Designing a binder for a NIPSNAP domain-containing protein

The site on this NIPSNAP domain-containing protein, from a Planctomycetaceae bacterium, poses a problem of mixed chemistry. Its helices carry greasy side chains among arginines and glutamates, with loops and strands alongside. A binder must cover the nonpolar surface without leaving charges or backbone groups buried and unpaired.

Target sequence: MTVTRRQMMQATAWSGAVGLAISAPREACSTEKTSSSQPMLLQIYFQVAPQLAADFETNYTESYVPALRKQDGYLRSNLLRLFPEQTAQEIEAKATEFNYQMELVFDTEENRRKWVASAEHTVAWPRTIEMAGKVAWRGFDIVGKDQNSQ

Starting design, an 87-residue minibinder: MSEEELEDLEVRIQAPAMRRQVERIAAEGGSPEEQLRRVLEELESKARAFEPPSVVYEYYIAQARELARRMSPSEAIAELLRMLRAQ

Modelled complex:
């Protein structure tokens, strides 16, 4: 039996005021906070089982990046794989439960939020996180930059 | 895309993803009790990876918990998978 999202909301009844979210437009207050056109970086941390690592990396290249490239304000991204244990020990790195990190850069936080609300994100994000156990993130304003040419 | 179309897309994407997650956990071994615990933990974690938390994940978490109250862990996992496959 196919269940609609509306039916899912009604059935869980425990969303509290969420079922009334339309009547509480707190989203407008969040919009007021995006007046700055400051470039930003989002770091997303993933715990990916070894047997899924290749598929996770392929998903970034073949699915996630194409979705990002359609977005206004998307500047660049990287997918990072944590050093193997021996290399991490050699550089005295702190232990972490996350073995992958994605970094996304947008020209403004407003455009990153448009990405999060987009149909492309609706497809790409669930596909990405299904390959991870834990997921976490942090956002940063980019307040300085340097690049060594060549 | 309309709000209704986007909501339908969420279900069409997230339900199969959830099904695959449950199938992976069931294939990893362990007792049915341990598998059900991992299913609930993983689905709960994934619901919070959305802002606001995923309605679709929260619905199936609630279904899984209700099933667990009424039947054995192995039966609950099988019924949860049947529901997700029918979606």
């Amino acid at each position: 039996m196919t269940v609609t999202r509306r039916q899912m909301m009604q059935a869980t009844a425990w969303s509290g005021a969420v079922g009334l979210a339309i009547s509480a437009p707190r989203e407008a207050c969040s919009t007021e906070k995006t007046s700055s056109s400051q470039p930003m970086l989002l770091q997303i941390y993933f715990q990916v089982a070894p047997q899924l690592a290749a598929d996770f990396e392929t998903n970034y290249t073949e699915s996630y990046v194409p979705a990002l490239r359609k977005q206004d304000g998307y500047l660049r991204s990287n997918l990072l794989r944590l050093f193997p244990e021996q290399t991490a020990q050699e550089i005295e790195a702190k232990a972490t439960e996350f073995n992958y990190q994605m970094e996304l850069v947008f020209d403004t936080e407003e455009n990153r939020r448009k990405w999060v609300a987009s149909a492309e994100h609706t497809v790409a994000w669930p596909r990405t996180i299904e390959m991870a156990g834990k997921v976490a993130w942090r956002g940063f304003d980019i307040v300085g930059k340097d690049q060594n040419s060549q | 895309m309309s709000e209704e179309e986007l909501e339908d897309l969420e279900v069409r994407i997230q339900a199969p993803a959830m099904r695959r997650q449950v199938e992976r956990i069931a294939a990893e071994g362990g007792s049915p009790e341990e598998q059900l615990r991992r299913v609930l933990e993983e689905l709960e974690s994934k619901a919070r990876a959305f802002e606001p938390p995923s309605v679709v994940y929260e619905y199936y978490i609630a279904q899984a918990r209700e099933l667990a109250r009424r039947m054995s862990p192995s039966e609950a996992i099988a019924e949860l998978l049947r529901m997700l496959r029918a979606q």

Every structure and binding effect described here is predicted by computation, not measured. All replacements are in the binder, and each variant is built from and compared with the best design so far.

Q: Glu10 forms a salt bridge with target Arg5 and rests against Thr122. What does changing glutamate 10 to isoleucine do?

A: The replacement is predicted to weaken binding. Isoleucine touches both residues but cannot pair with a charge, and binder Glu7 shifts its salt bridge from target Arg5 to Arg6. Leaving Arg5 without these partners probably explains the loss.

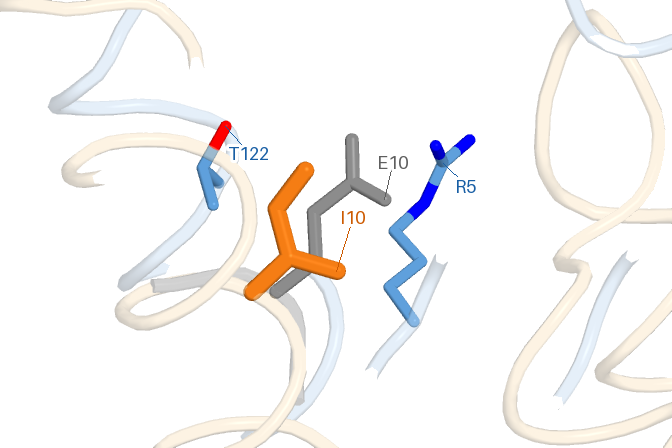
Glutamate 10 to isoleucine near Arg5 and Thr122, with the old side chain gray, the new one orange and target residues blue. The close-ups each come from a single predicted structure, whose polar contacts are dashed; the description keeps to bonds found in a majority of the models.

Q: Lys46 lies against target Ile129 and hydrogen-bonds to the backbone of Ala132. What about lysine 46 to leucine?

A: Predicted binding weakens sharply, and the binder has no reliable placement. Leucine keeps a greasy surface but lacks the amino group that likely anchors this spot.

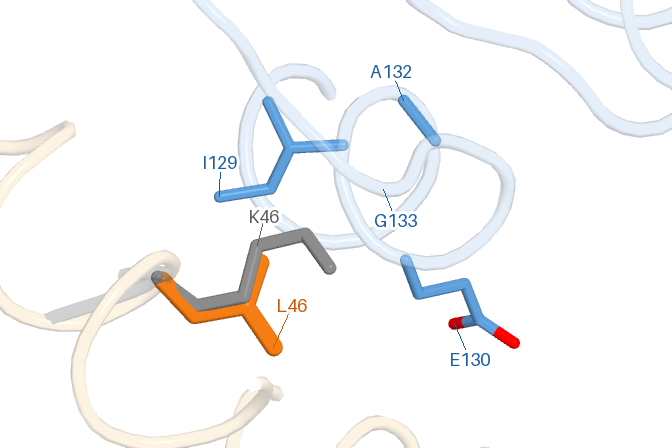
Lysine 46 to leucine, overlaid on the earlier pose, near target Ile129 and Ala132.

Q: Ile13 sits against target Val123 and Pro126. How does isoleucine 13 to leucine fare?

A: It is predicted to weaken binding greatly. Leucine keeps Val123 but loses Pro126, and binder Leu9 and Glu10 lose contacts on the same target helix, though others appear elsewhere. The two side chains are isomers, so shape is the likely cause.

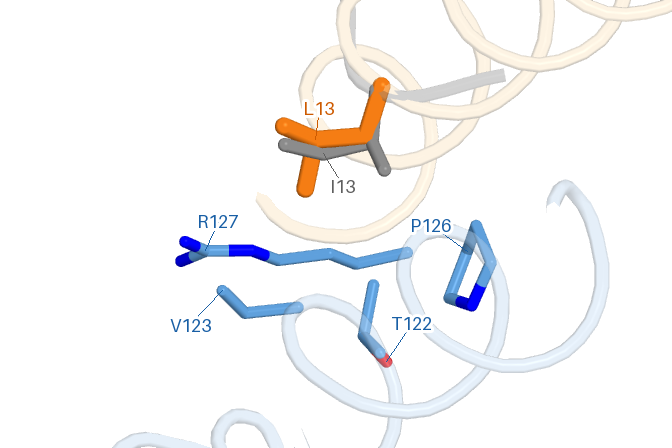
Isoleucine 13 to leucine near target Val123 and Pro126.

Q: Leu6 touches target Ala119 and Thr122, Glu7 pairs with Arg5, and Arg24 binds the side chain and backbone of Glu130. What follows from leucine 6 to alanine, glutamate 7 to glutamine and arginine 24 to methionine?

A: Together they are predicted to weaken binding severely, leaving the docking uncertain. Charged partners and nonpolar bulk go at once, so no single replacement can be blamed.

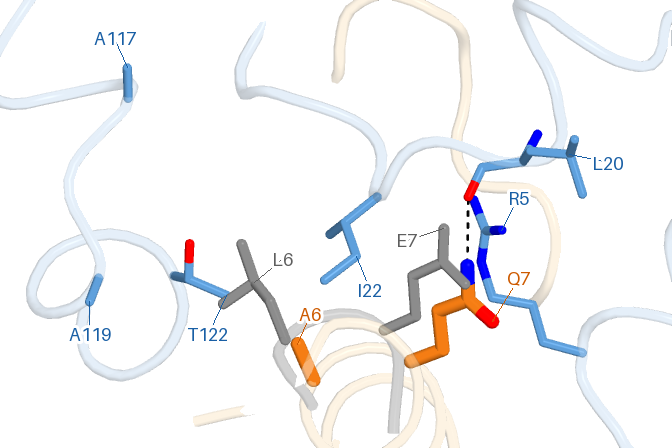
Leucine 6 to alanine and glutamate 7 to glutamine near target Arg5, Ala119 and Thr122.

Q: Arg48 only grazes target Trp137. What happens with arginine 48 to asparagine?

A: This variant is predicted to strengthen binding and is carried forward. Asparagine is just as peripheral, but binder Glu51 gains a salt bridge with target Arg112. Removing a nearby positive charge may free Glu51 to make that pair.

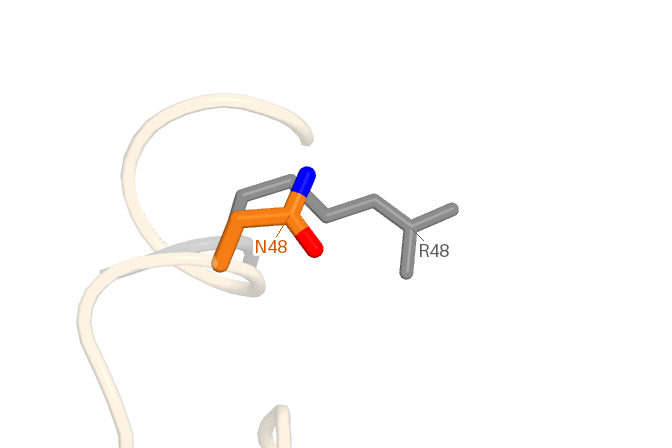
Arginine 48 to asparagine, with no target residue close enough to draw.

Q: Binder Met1 touches target Ala119, Pro16 has no lasting contact, and Ser45 brushes Gly133, Lys134 and Val135. What about methionine 1 to valine, proline 16 to arginine and serine 45 to arginine?

A: Modelled binding is much weaker, with no dependable arrangement of the chains. Arg45 might crowd the target strand or repel its Lys134, but the replacements are not tested separately.

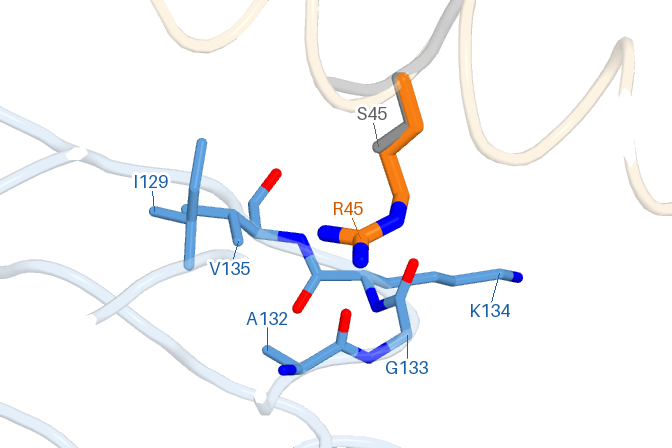
Serine 45 to arginine, overlaid on the earlier pose, near target Gly133, Lys134 and Val135.

Q: Arg24 pairs with target Glu130, the backbone of Ala49 hydrogen-bonds to Trp125, and Ala86 skims the target's Met1 and Thr2. What comes of arginine 24 to lysine, alanine 49 to leucine and alanine 86 to glutamate?

A: The set is predicted to weaken binding greatly, and the binder's position becomes unclear. Leucine may be too bulky where the backbone approaches so closely, though the other replacements could contribute.

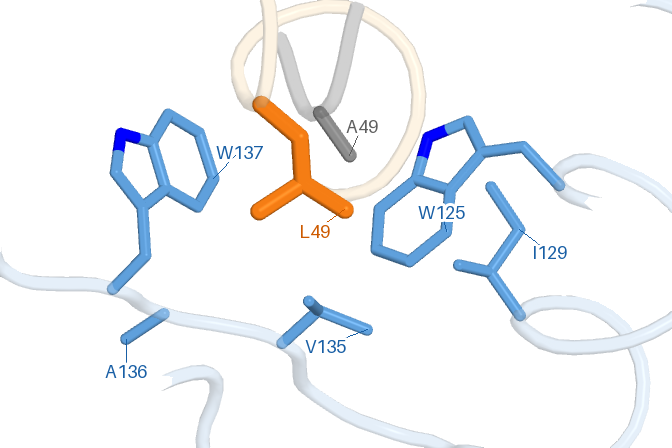
Alanine 49 to leucine, overlaid on the earlier pose, near target Trp125, Val135 and Trp137.

Q: Leu6 rests on target Ala119 and Thr122. What does leucine 6 to lysine do?

A: Binding is predicted to strengthen, and Lys6 is kept. It trades those contacts for a hydrogen bond to the backbone of target Ala117. Near the end of a target helix, an exposed carbonyl probably suits an amino group better than a hydrocarbon.

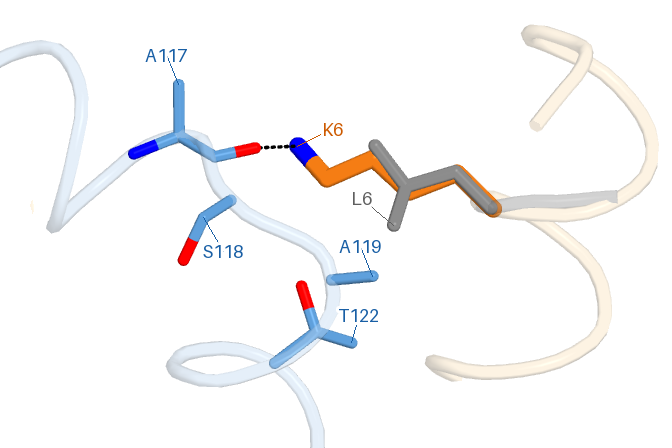
Leucine 6 to lysine near target Ala117, Ala119 and Thr122.

Q: Ile13 touches target Val123 and Pro126, Ala17 hardly reaches Glu130, and Val55 lies against Arg5, Met8 and Met9. How do isoleucine 13 to methionine, alanine 17 to methionine and valine 55 to glutamate fare?

A: They are predicted to strengthen binding, and all are carried forward. Met13 adds target Arg127 to the old contacts, while Met17 spreads over Pro126, Ile129 and Glu130. Glu55 gives up target Met8, keeps Met9 and forms a salt bridge with Arg5. Flexible packing and charge pairing may both help, but their shares are unknown.

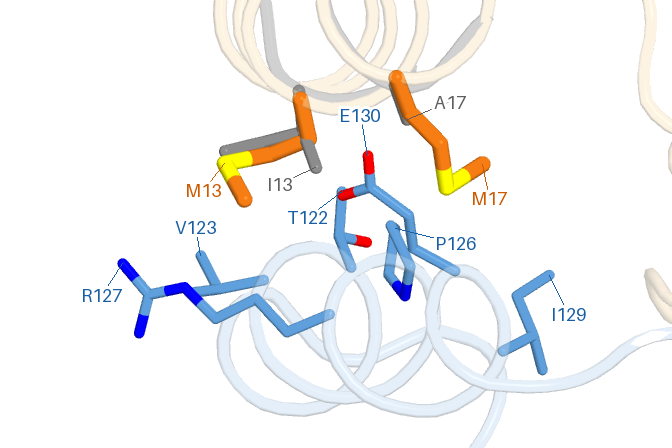
Isoleucine 13 to methionine and alanine 17 to methionine near target Val123, Pro126, Arg127, Ile129 and Glu130.

Q: Glu51 pairs with target Arg112 and touches Val116, but lies near the like-charged Glu109. What about glutamate 51 to arginine?

A: The reversal is predicted to weaken binding drastically, and no trustworthy complex emerges. Facing Arg112 with a positive charge likely costs more than any attraction to Glu109 repays.

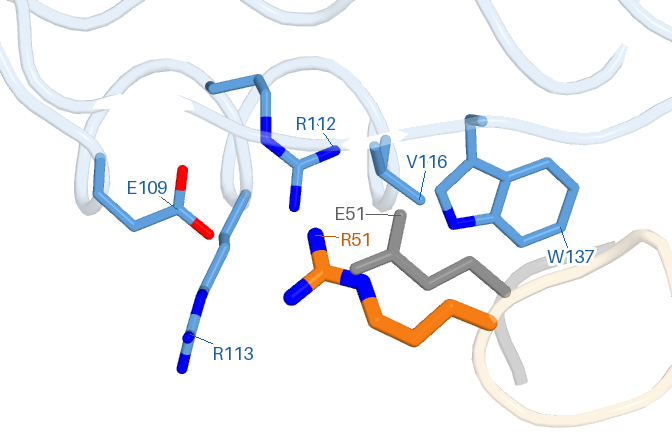
Glutamate 51 to arginine, overlaid on the earlier pose, near target Glu109, Arg112 and Val116.

Q: Glu10 contacts target Arg5 and Thr122, Phe50 covers Trp125, Pro126 and Ile129, and Ala86 grazes the target's Met1. What follows from glutamate 10 to alanine, phenylalanine 50 to tryptophan and alanine 86 to valine?

A: Predicted binding falls steeply. The binder shifts, Ala10 and Val86 make no lasting contact, and Trp50 loses target Trp125. New polar contacts around target Glu130 to Lys134 apparently fail to offset lost packing, and the cause cannot be pinned on one replacement.

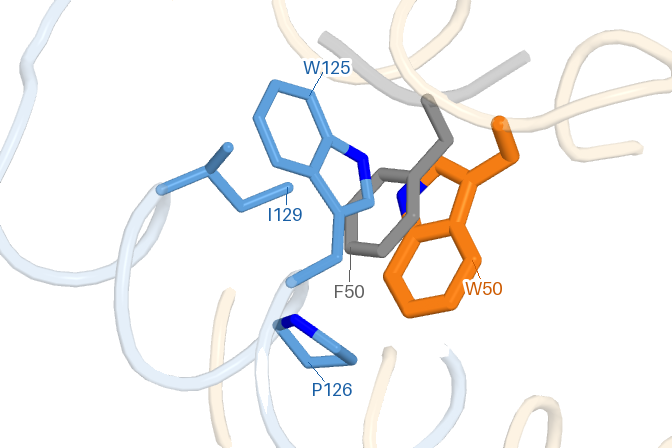
Phenylalanine 50 to tryptophan near target Trp125, Pro126 and Ile129.

Q: Arg20 pairs with target Glu130, Tyr59 lies against Val3, Met8 and Ala11, and Gln87 hydrogen-bonds to the backbone of target Met1 and Val3. What about arginine 20 to serine, tyrosine 59 to histidine and glutamine 87 to asparagine?

A: These are predicted to weaken binding. Ser20 and Asn87 lose hold of the target, and His59 keeps only Val3. Each new side chain is shorter, so lost reach is a plausible shared cause.

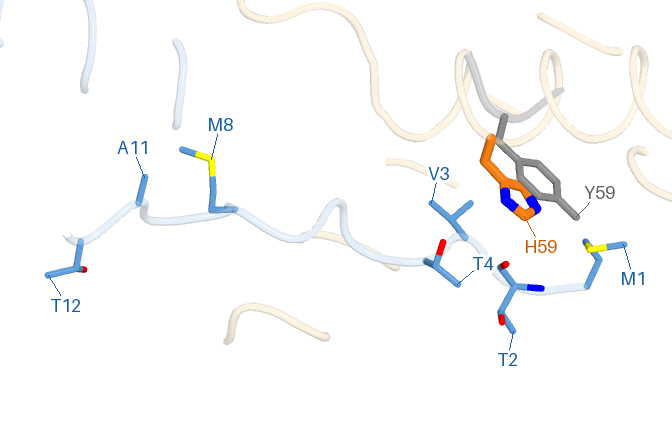
Tyrosine 59 to histidine near target Val3, Met8 and Ala11.

Q: Glu7 now simply leans on target Arg5. What does glutamate 7 to aspartate do?

A: It is predicted to weaken binding heavily, with no settled docking. So modest a contact does not explain this, though aspartate's poorer fit in helices might.

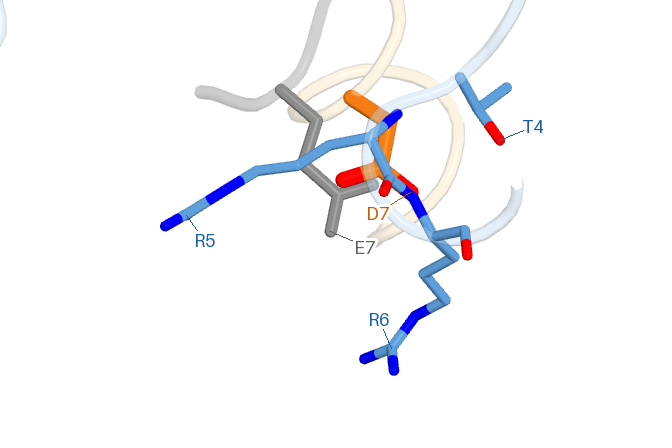
Glutamate 7 to aspartate, overlaid on the earlier pose, near target Arg5 and Arg6.

Q: Arg20 pairs with target Glu130, Lys46 hydrogen-bonds to the backbone of Ile129, Ala132 and Gly133, and Ala49 meets Trp125 and Val135. How do arginine 20 to phenylalanine, lysine 46 to arginine and alanine 49 to isoleucine fare?

A: Binding is predicted to be far weaker, and the binder cannot be placed with confidence. The lost charge pair or extra bulk at close-fitting positions could each be responsible.

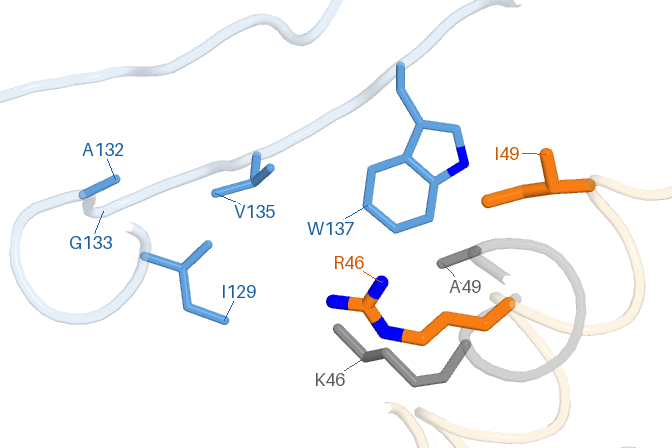
Lysine 46 to arginine and alanine 49 to isoleucine near target Ile129, Ala132, Gly133 and Val135.

Q: Gln87, the binder's last residue, hydrogen-bonds to the backbone of target Met1 and Val3. What about glutamine 87 to glycine?

A: This is predicted to weaken binding substantially. Glycine lets go and the binder shifts, making new contacts near target Lys134 but losing packing through its Leu9 and Val11. Glutamine probably tethers the target's N-terminus.

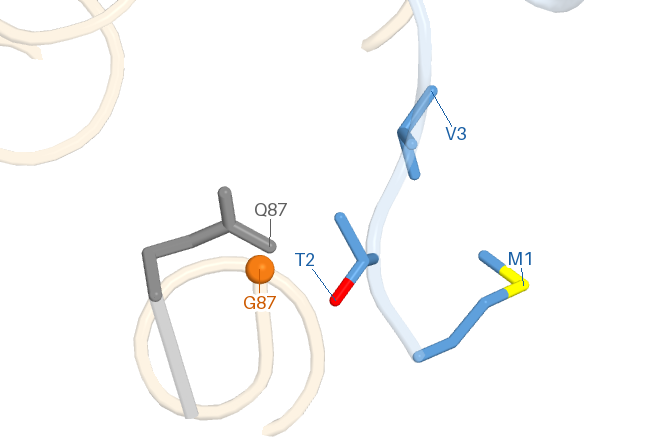
Glutamine 87 to glycine near target Met1, Thr2 and Val3.

Q: Glu3 has no persistent contact with the target. What happens with glutamate 3 to valine?

A: Predicted binding is essentially unchanged, and Glu3 stays. Binder Val56 gains a contact with target Arg5, but Val3 itself remains out of the interface, which likely explains the tolerance.

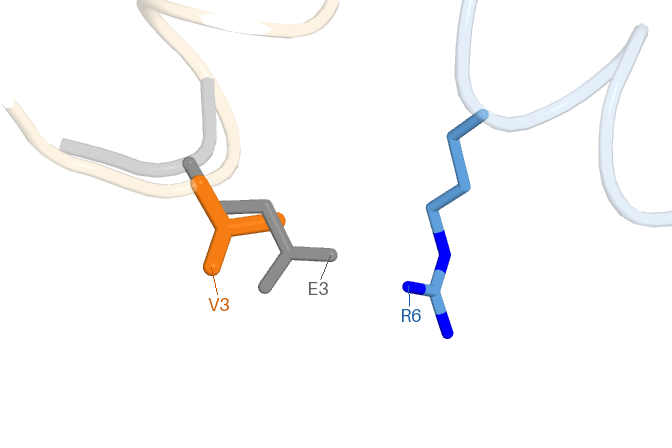
Glutamate 3 to valine near target Arg6.

Q: Ala49 touches target Val135, and its backbone hydrogen-bonds to Trp125. What does alanine 49 to glycine do?

A: It is predicted to weaken binding severely, leaving the binding mode unresolved. Losing the methyl group probably removes packing and loosens the helix end that presents the hydrogen bond.

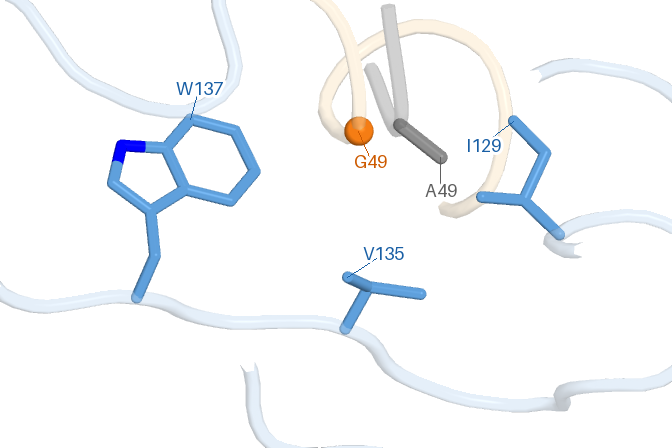
Alanine 49 to glycine, overlaid on the earlier pose, near target Ile129, Val135 and Trp137.

Q: Asn48 brushes target Trp137. What about asparagine 48 to histidine?

A: Binding is predicted to stay about the same, so Asn48 remains. Histidine makes the same glancing contact and is largely uncharged, consistent with the earlier gain coming from removing arginine.

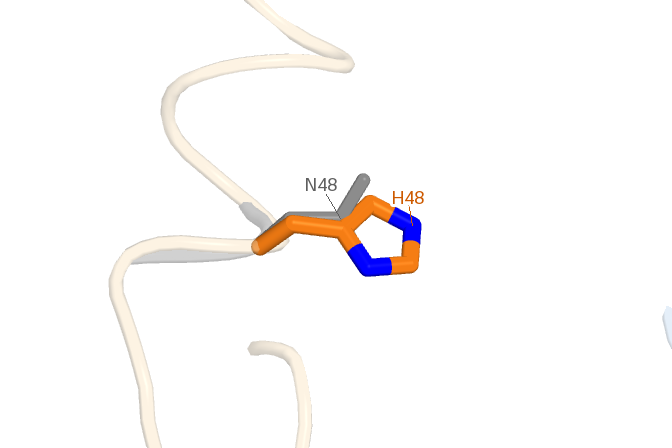
Asparagine 48 to histidine, with no target residue close enough to draw.

Q: Glu7 rests against target Arg5. How does glutamate 7 to tyrosine fare?

A: Predicted binding hardly changes, and Glu7 is retained. Tyrosine makes no lasting contact, and binder Val11, Tyr59 and Gln87 each lose some contact too. The touch on Arg5 thus seems dispensable, suggesting that aspartate's problem lies elsewhere.

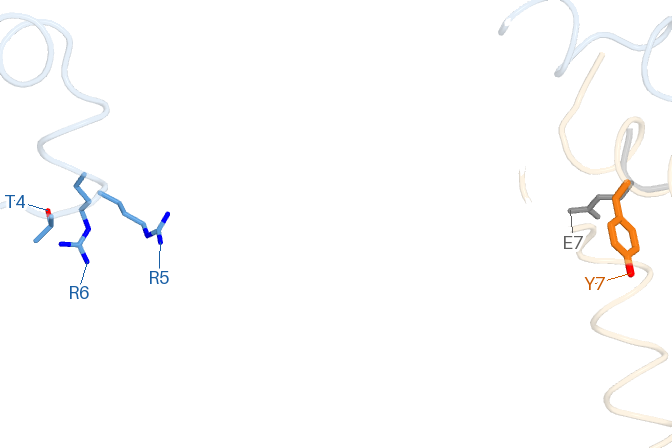
Glutamate 7 to tyrosine near target Arg5 and Arg6.

The best design overall carries Lys6, Met13, Met17, Asn48 and Glu55. It is predicted to bind far more strongly than the start, through a confidently modelled interface.

Final sequence: MSEEEKEDLEVRMQAPMMRRQVERIAAEGGSPEEQLRRVLEELESKANAFEPPSEVYEYYIAQARELARRMSPSEAIAELLRMLRAQ

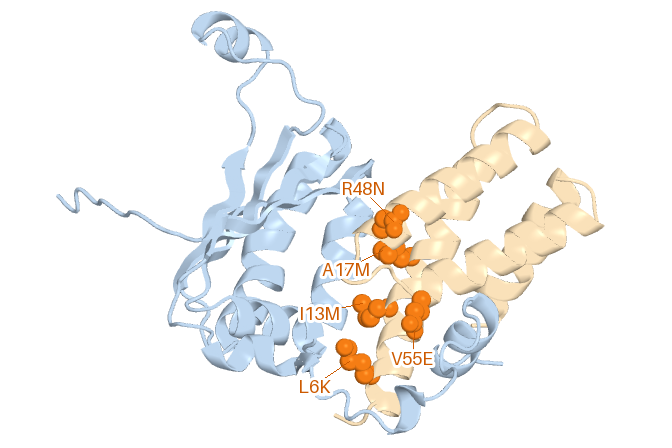
The final complex, with the target pale blue, the binder pale orange and side chains that differ from the start as orange spheres.

The predictions favor nonpolar cover of target Val123, Pro126 and Ile129, supplied by binder Leu9, Met13, Met17 and Phe50, with Val11, Val56 and Tyr59 against target Met8. They favor acids at binder positions 10 and 55 facing target Arg5, and at 51 facing Arg112, while binder Arg20 pairs with target Glu130. Evidence for the methionines, Arg20, Phe50, Glu55 and Tyr59 comes from combined replacements, and Leu9, Val11 and Val56 are untested.

They also favor long hydrogen-bond donors that reach the target's backbone, namely Lys6, Lys46 and Gln87, along with alanine at 49 and a neutral polar residue at 48. Binder position 3 tolerates valine, and 7 tolerates tyrosine. The choices they disfavor are aspartate at 7, isoleucine at 10, leucine at 13 or 46, arginine at 48 or 51, and glycine at 49 or 87.